This site poses a mixed chemical problem: a binder must cover exposed nonpolar side chains while accommodating nearby acidic and basic groups and open stretches of backbone. The target is a DUF3303 domain-containing protein from Chromatiales, and the binder is an 83-residue minibinder. All structures and binding effects described here are computed predictions, not measurements.

Target sequence: MKYLITISSRIGTEVPKPNDPPKLFAAVQAWNQLGLDEGRFDCVYGFSAGRGGVSIVNADSHEDLMRILRSSPMYHFANYDIQSLCDINTFWDIHLEAIS

Starting binder: SKYKKKLKGMFMVLEAKIENTPGYFNPKELKEFAEDLDVIINIYENAKSEEEYKKVFGYLEDALEKHPSIGRDNLKQLRKLMQ

In silico complex, binder last:
């Protein structure tokens, strides 16, 4: 199953400051690269204006997605917007079936 | 060398988690895991072959299983990388 994940950083707002921000950010970079290399993430991008990013995540279930997000060193410093995705051709096949 | 790079990434992730969010873990497990992780990183730093790196994966998997407050969320990630 594919999920569109929009991430917003809470750092510099109501969240306590990370103890070692450079180490945290380097670890998030490493975590993203591990996911890209193993096919867990289809893509990962940062917002050009900062304070967040977007990814497409492959997960086996909603609960598996929870485990994936919680595996991130950024988890407790982030808010997540989650959208489930379906195949676009299947989307239109179902729509076309309904009106034929 | 593919195992070496994957392990480096895992150590960076796990070290950052325990350092930056210690309050979200069981305190006893956190202390014991940090001690185990330091030993495992030392073994990794002295490893010189792919066979030795594969053993390091096993040691790390064991540590994550032993300390589920920390390890539960990263076990699937580690196991996939071991493949």
């Amino acid at each position: 199953m594919k999920y569109l994940i929009t991430i917003s950083s809470r750092i510099g707002t109501e969240v306590p400051k990370p103890n070692d921000p450079p180490k945290l950010f380097a670890a998030v970079q490493a975590w993203n690269q591990l996911g890209l290399d193993e096919g867990r993430f289809d893509c990962v991008y940062g917002f050009s204006a900062g304070r967040g990013g977007v990814s497409i995540v492959n997960a086996d279930s909603h609960e598996d997605l929870m485990r994936i997000l919680r595996s991130s060193p950024m988890y407790h410093f982030a808010n997540y917007d989650i959208q489930s995705l379906c195949d676009i051709n299947t989307f239109w096949d179902i729509h076309l079936e309904a009106i034929s | 060398s593919k195992y070496k790079k994957k392990l480096k990434g895992m150590f960076m992730v796990l070290e950052a988690k325990i350092e930056n969010t210690p309050g979200y873990f069981n305190p006893k497990e956190l202390k014991e895991f940090a001690e185990d992780l330091d030993v495992i990183i030392n073994i990794y730093e002295n490893a010189k072959s792919e066979e030795e790196y594969k053993k390091v994966f096993g040691y790390l998997e064991d540590a994550l299983e032993k300390h589920p407050s920390i390890g539960r969320d990263n076990l699937k990630q580690l196991r996939k990388l071991m493949q």

Each mutant is compared with the parent sequence, the best design up to that point. Edits are always in the binder, and the partners they contact are always target residues.

## Mutant 1

For Tyr24Glu, Arg72Leu and Asp73Leu, the predicted outcome is a large loss of affinity. In helix 4, Leu73 still packs against target Arg67 and Arg70 but cannot form the aspartate's salt bridges, and Leu72 has no steady partner. Loop residue Glu24 pairs with Arg70 and hydrogen-bonds to His76, apparently without compensating. The parent sequence stays.

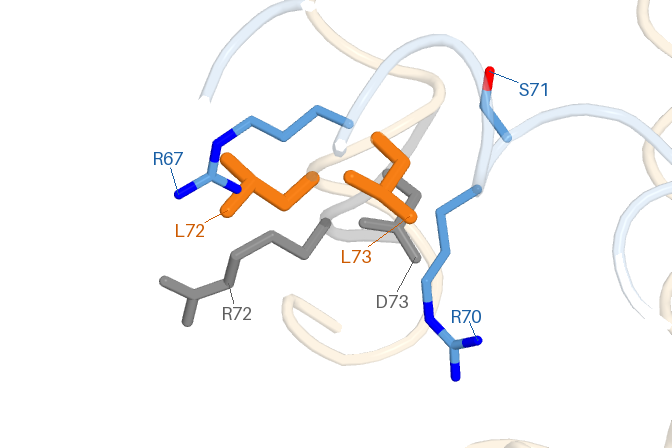
Asp73Leu and Arg72Leu near target Arg67 and Arg70, with old side chains gray, new ones orange and target residues blue. The close-ups each come from a single predicted structure, whose polar contacts are dashed; the text goes by what most predictions agree on, which may be fewer bonds.

## Mutant 2

Met12Trp with Lys17His seems, in the model, to hurt binding badly. In helix 1, Trp12 reaches target Ala26 but loses Ala30, so its extra bulk covers less of this helix. His17 trades a hydrogen bond to the Arg70 backbone for one to Ser71 and gives up packing on Pro73. Neither edit is kept.

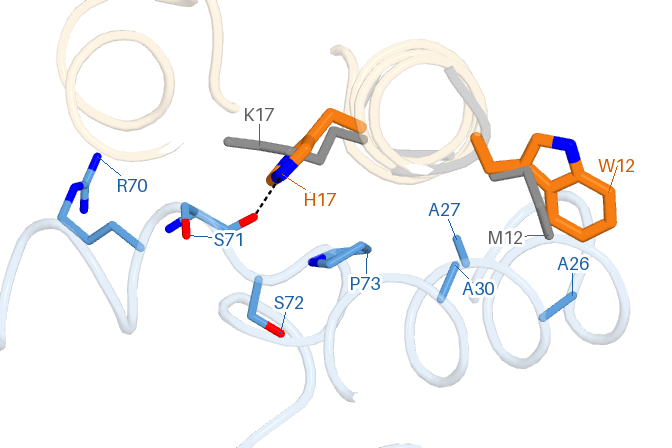
Lys17His and Met12Trp with target Ala26, Ala30, Arg70, Ser71 and Pro73.

## Mutant 3

Within the binder, Lys17Tyr, Pro22His and Asp73Leu sharply decrease predicted affinity. Tyr17 rests on target Ser71, losing the lysine's hydrogen bond, while loop residue His22 gains contact with His76. Leu73 again removes the salt bridges to Arg67 and Arg70, a plausible shared cause with mutant 1. The edits are dropped.

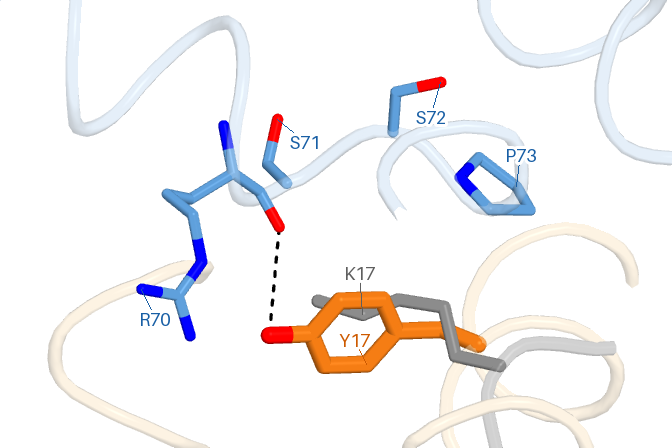
Lys17Tyr with target Arg70, Ser71 and Pro73.

## Mutant 4

If we introduce Lys5Arg and Asn20Phe, we see tighter predicted binding. Asn20, at the end of helix 1, hydrogen-bonds to the backbone of target Asn19 and Asp20 and touches Phe77. The phenylalanine ring instead spreads across Pro18, Asp20, Lys23, Leu24 and Phe77, probably burying more nonpolar surface. Arg5 adds a salt bridge to Asp37, so the credit may be shared. This mutant becomes the parent sequence.

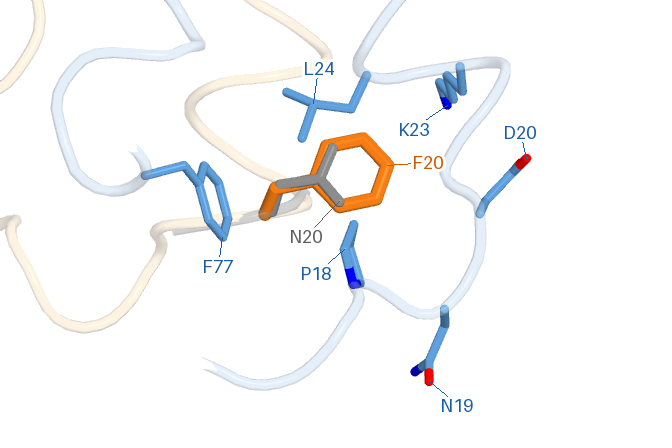
Asn20Phe among target Pro18, Asp20, Lys23, Leu24 and Phe77.

## Mutant 5

After Met10Tyr and Lys17Arg, the binder is expected to hold the target more loosely than the parent sequence does. Tyr10 packs on target Leu34 as methionine does. Arg17 keeps the hydrogen bond to the Arg70 backbone but shifts from Pro73 to Ser71. These modest changes do not clearly explain the loss, and both edits are discarded.

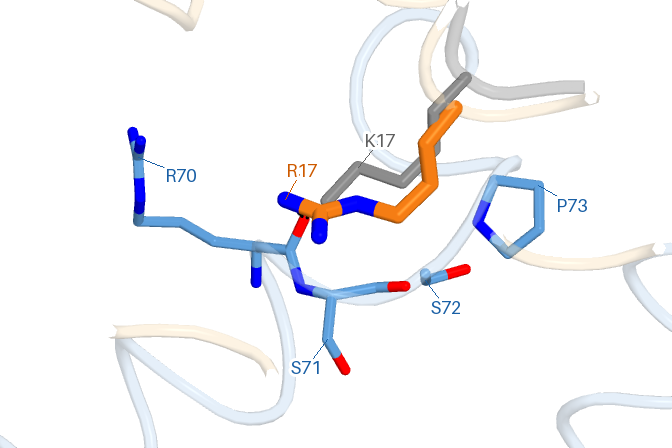
Lys17Arg with target Arg70, Ser71 and Pro73.

## Mutant 6

Checked in silico, Glu19Lys, Asp73Glu, Lys76Leu and Gln77Leu look like a major downgrade. Lys19 loses the salt bridge to target Lys23, and Leu76 loses those to Asp60 and Asp64. The longer Glu73 pairs with Arg70 but no longer with Arg67, while Leu77 only grazes the surface. Lost charge pairing is a likely cause, and the parent sequence stands.

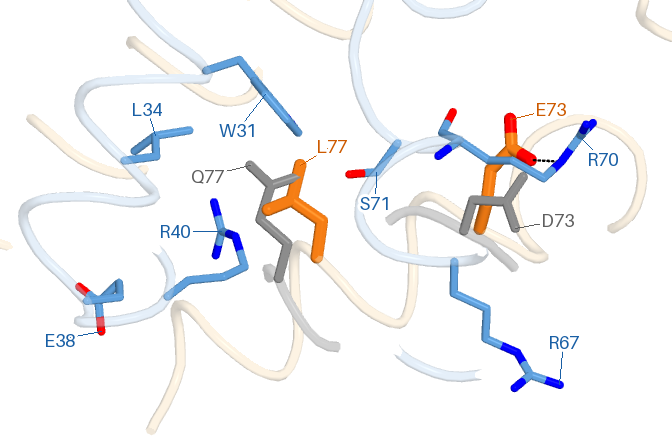
Asp73Glu and Gln77Leu with target Trp31, Arg40, Arg67 and Arg70.

## Mutant 7

The predicted outcome of Val13Tyr, Tyr24Thr and Lys76Arg is a large loss of affinity. No reliable bound arrangement emerges, so new contacts cannot be assigned. In the parent sequence, Val13 sits against target Trp31 and Pro73, where a tyrosine may not fit, but the other edits could also be responsible. None is retained.

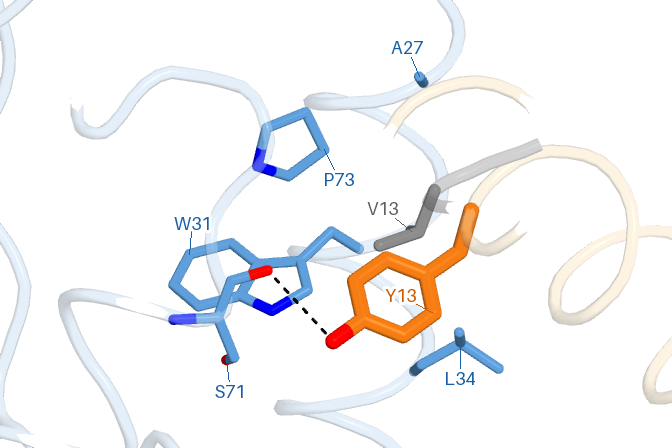
Val13Tyr near target Trp31, Leu34 and Pro73.

## Mutant 8

Met10Gln with Phe20Leu seems to do little to predicted binding. Gln10 preserves the contact with target Leu34. Leu20 keeps only Leu24 from the phenylalanine's broad patch, so breadth of contact alone does not explain what position 20 contributes. The parent sequence is unchanged.

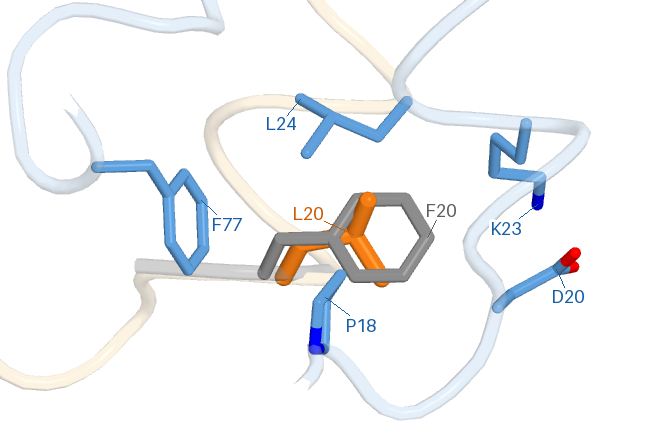
Phe20Leu with target Pro18, Leu24 and Phe77.

## Mutant 9

Together, Gly9Leu, Lys17Ile, Thr21Gln and Glu65Ile increase the binder's computed affinity. Where glycine scarcely reaches the target, Leu9 in helix 1 lies against Ala30, Gln33 and Leu34. Ile17 keeps the packing on Pro73 without the lysine's hydrogen bond. In the loop, Gln21 adds hydrogen bonds to the backbone of Ser72 and His76, where threonine offers only packing. Ile65, in helix 3, has no steady target contact. Better nonpolar coverage and backbone pairing may both help, and all four edits are carried forward.

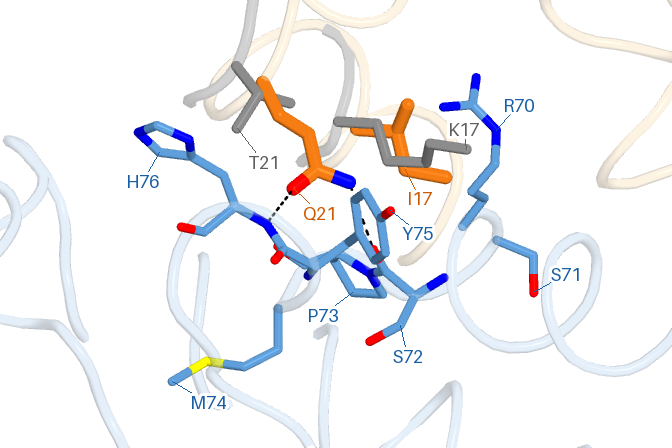
Thr21Gln and Lys17Ile with target Ser72, Pro73 and His76.

## Mutant 10

With Phe20Tyr, Phe25Ile, Arg72Glu and Gln77Asn introduced, we see looser predicted binding. Tyr20 keeps most of the ring's packing and hydrogen-bonds to the backbone of target Asn19 and Asp20. Glu72 replaces a like-charge approach to Arg67 with a salt bridge, and Asn77 hydrogen-bonds to Arg40. Ile25 loses a marginal contact with Arg70. These mostly favorable-looking changes do not explain the result, and the edits are dropped.

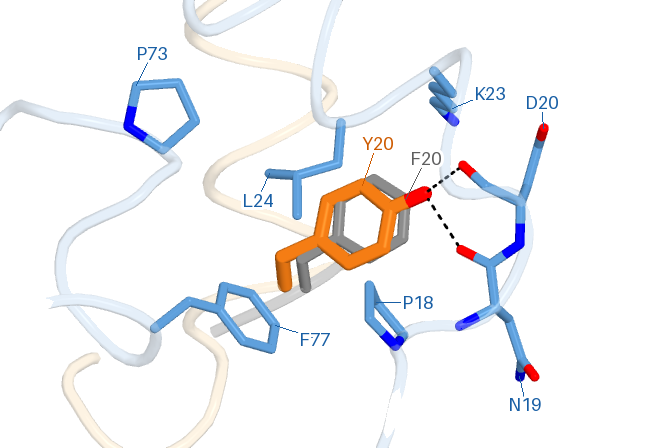
Phe20Tyr with target Asn19, Asp20, Leu24 and Phe77.

## Mutant 11

After Glu19Asp and Phe20Met, the modelled binder holds on far more loosely than the parent sequence. The shorter Asp19 keeps the salt bridge to target Lys23 but no longer packs against it. Met20 loses Pro18 and Leu24, and binder Gln21 loses its bond to the Ser72 backbone. The end of helix 1 may be less well seated, and neither edit is kept.

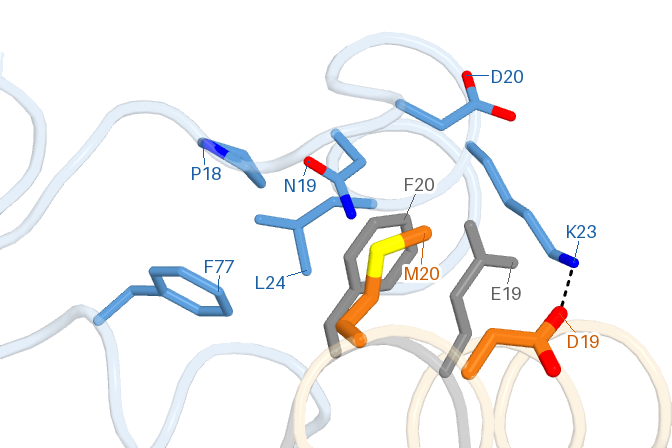
Phe20Met and Glu19Asp with target Pro18, Lys23, Leu24 and Phe77.

## Mutant 12

In silico, Leu9Ile with Asp73Asn looks like a severe downgrade. Ile9 retains target Ala30 and Leu34 but loses Gln33. Asn73 has nearly the shape of aspartate and hydrogen-bonds to Arg67, yet it cannot form salt bridges. Alongside the leucine and glutamate mutants, this suggests that Arg67 and Arg70 are best met by a short acidic side chain, although position 73 is never edited alone. The parent sequence stays.

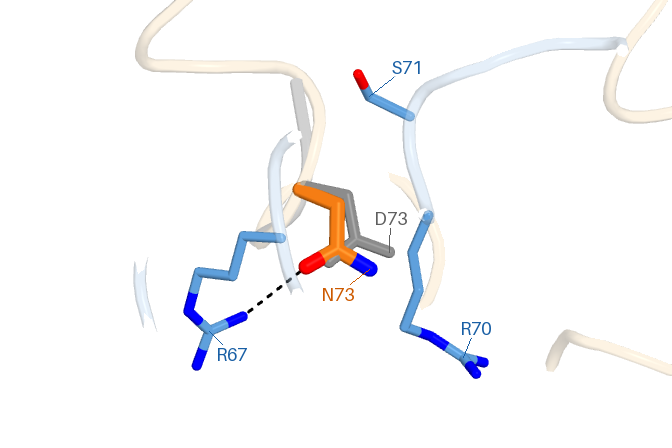
Asp73Asn beside target Arg67 and Arg70.

## Mutant 13

For Leu9Trp, Phe20Ala and Arg72Gln, the prediction is a large loss of affinity. Trp9 contacts the same target residues as leucine, and Gln72 stays against Arg67 without the charge repulsion. Ala20 reaches only Phe77, and binder Gln21 again loses its bond to Ser72. The small alanine plausibly leaves the nonpolar patch underfilled. These edits are discarded.

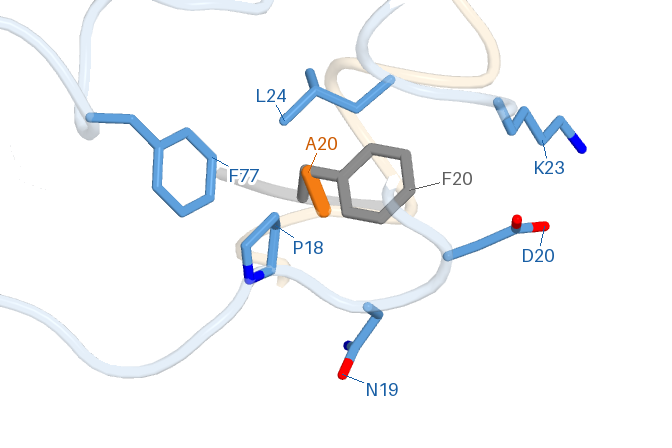
Phe20Ala with target Pro18, Leu24 and Phe77.

## Mutant 14

Gln21Asn, Gln77Ile and Lys80Glu seem to help predicted binding. The shorter amide of Asn21 keeps the hydrogen bonds to the backbone of target Ser72 and His76 and adds Pro73. In helix 4, Ile77 packs on Arg40 as glutamine does. Lys80 only brushes Glu38, whereas Glu80 forms a salt bridge with Arg40. Either new polar interaction could contribute, and this mutant becomes the parent sequence.

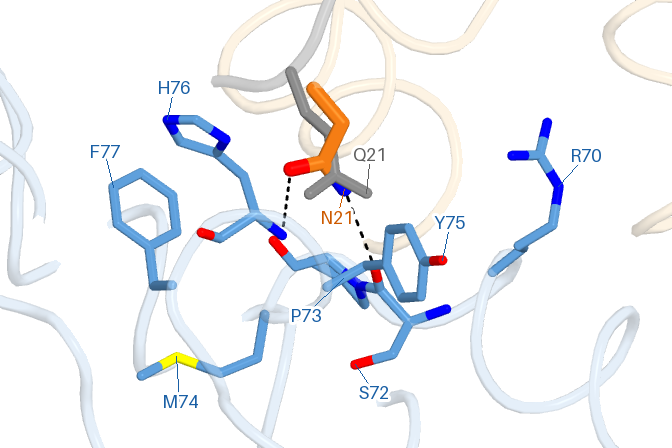
Gln21Asn with target Ser72, Pro73 and His76.

## Mutant 15

In combination, Lys6Tyr, Tyr24Met, Asn74His and Leu81Asn decrease predicted affinity. Tyr6 exchanges a salt bridge to target Glu38 for packing on Leu34, while Asn81 leaves Leu34 and hydrogen-bonds to Glu38. Met24 packs on Arg70 and Tyr75 but loses the tyrosine's hydrogen bonds and its contact with His76. His74 gains a bond to the Ser71 backbone, evidently too little to offset the losses. None of the edits is retained.

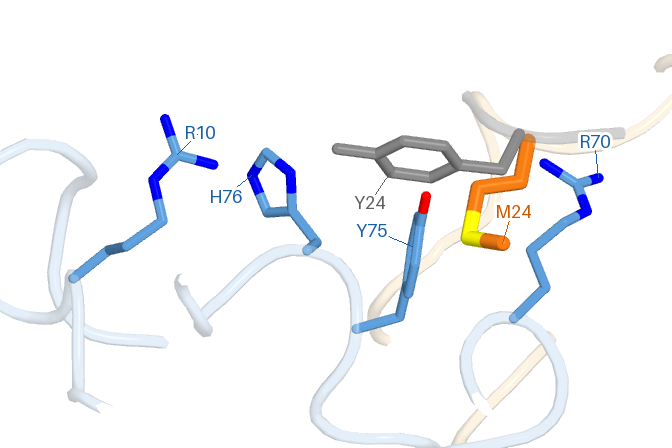
Tyr24Met with target Arg70, Tyr75 and His76.

## Mutant 16

If we introduce Glu19Gln, Tyr24Phe and Glu80Gln, predicted binding holds about steady. Gln19 and Gln80 replace salt bridges to target Lys23 and Arg40 with hydrogen bonds. Phe24 loses the hydrogen bond to His76 but keeps the packing on Tyr75 and His76 and its backbone bond to Arg70. The hydroxyl and these two charges therefore appear dispensable, at least in combination. The parent sequence remains.

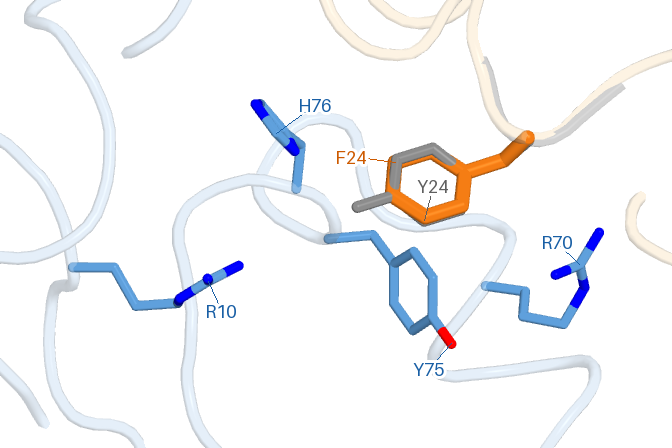
Tyr24Phe with target Arg70, Tyr75 and His76.

## Mutant 17

After Phe20Val, Asn21Gln, Asn74His and Glu80Lys, the binder is predicted to grip much more loosely than the parent sequence. Val20 touches only target Leu24, as leucine does without penalty in mutant 8, though valine is smaller. Gln21 bonds to the Pro73 backbone but loses the bonds to Ser72 and His76. His74 packs on Ser71, and Lys80 gives up the pairing with Arg40. Several losses probably add up, and the edits are dropped.

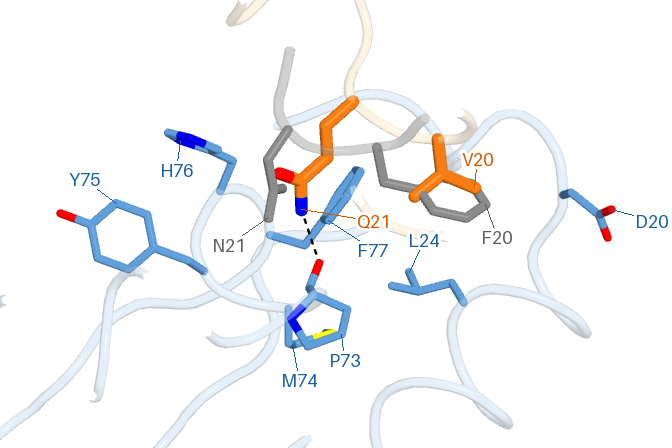
Phe20Val and Asn21Gln with target Leu24, Pro73, His76 and Phe77.

## What the target wants

The best design is mutant 14, which has a confidently modelled interface and is predicted to bind far better than the start. It carries Lys5Arg, Gly9Leu, Lys17Ile, Asn20Phe, Thr21Asn, Glu65Ile, Gln77Ile and Lys80Glu.

Final binder: SKYKRKLKLMFMVLEAIIEFNPGYFNPKELKEFAEDLDVIINIYENAKSEEEYKKVFGYLEDALIKHPSIGRDNLKILRELMQ

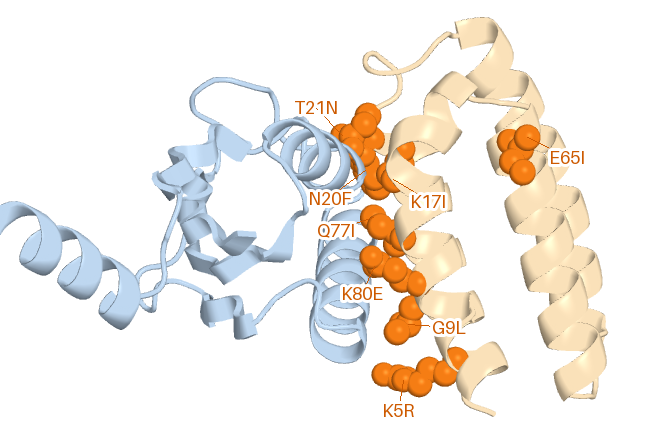
The final complex, with the target pale blue, the binder pale orange and side chains that differ from the start as orange spheres.

Because every mutant combines edits, preferences at single positions are inferences. Along binder helix 1, the predictions favor medium-sized nonpolar side chains: Leu9, Met12, Val13 and Ile17, against the target surface running from Ala26 to Leu34 and over to Ser71 and Pro73. Position 20 favors phenylalanine near target Leu24 and Phe77, with leucine tolerated. The binder's loop favors a short amide at 21 to bond with the target backbone, and an aromatic ring at 24 against Tyr75 and His76.

On helix 4, the predictions favor Asp73 facing target Arg67 and Arg70, Lys76 facing Asp60 and Asp64, and glutamate or glutamine at 80 facing Arg40. They argue against bulky rings at binder positions 12, 13 and 17, against alanine, valine, methionine or tyrosine at 20, and most consistently against neutralizing or lengthening Asp73.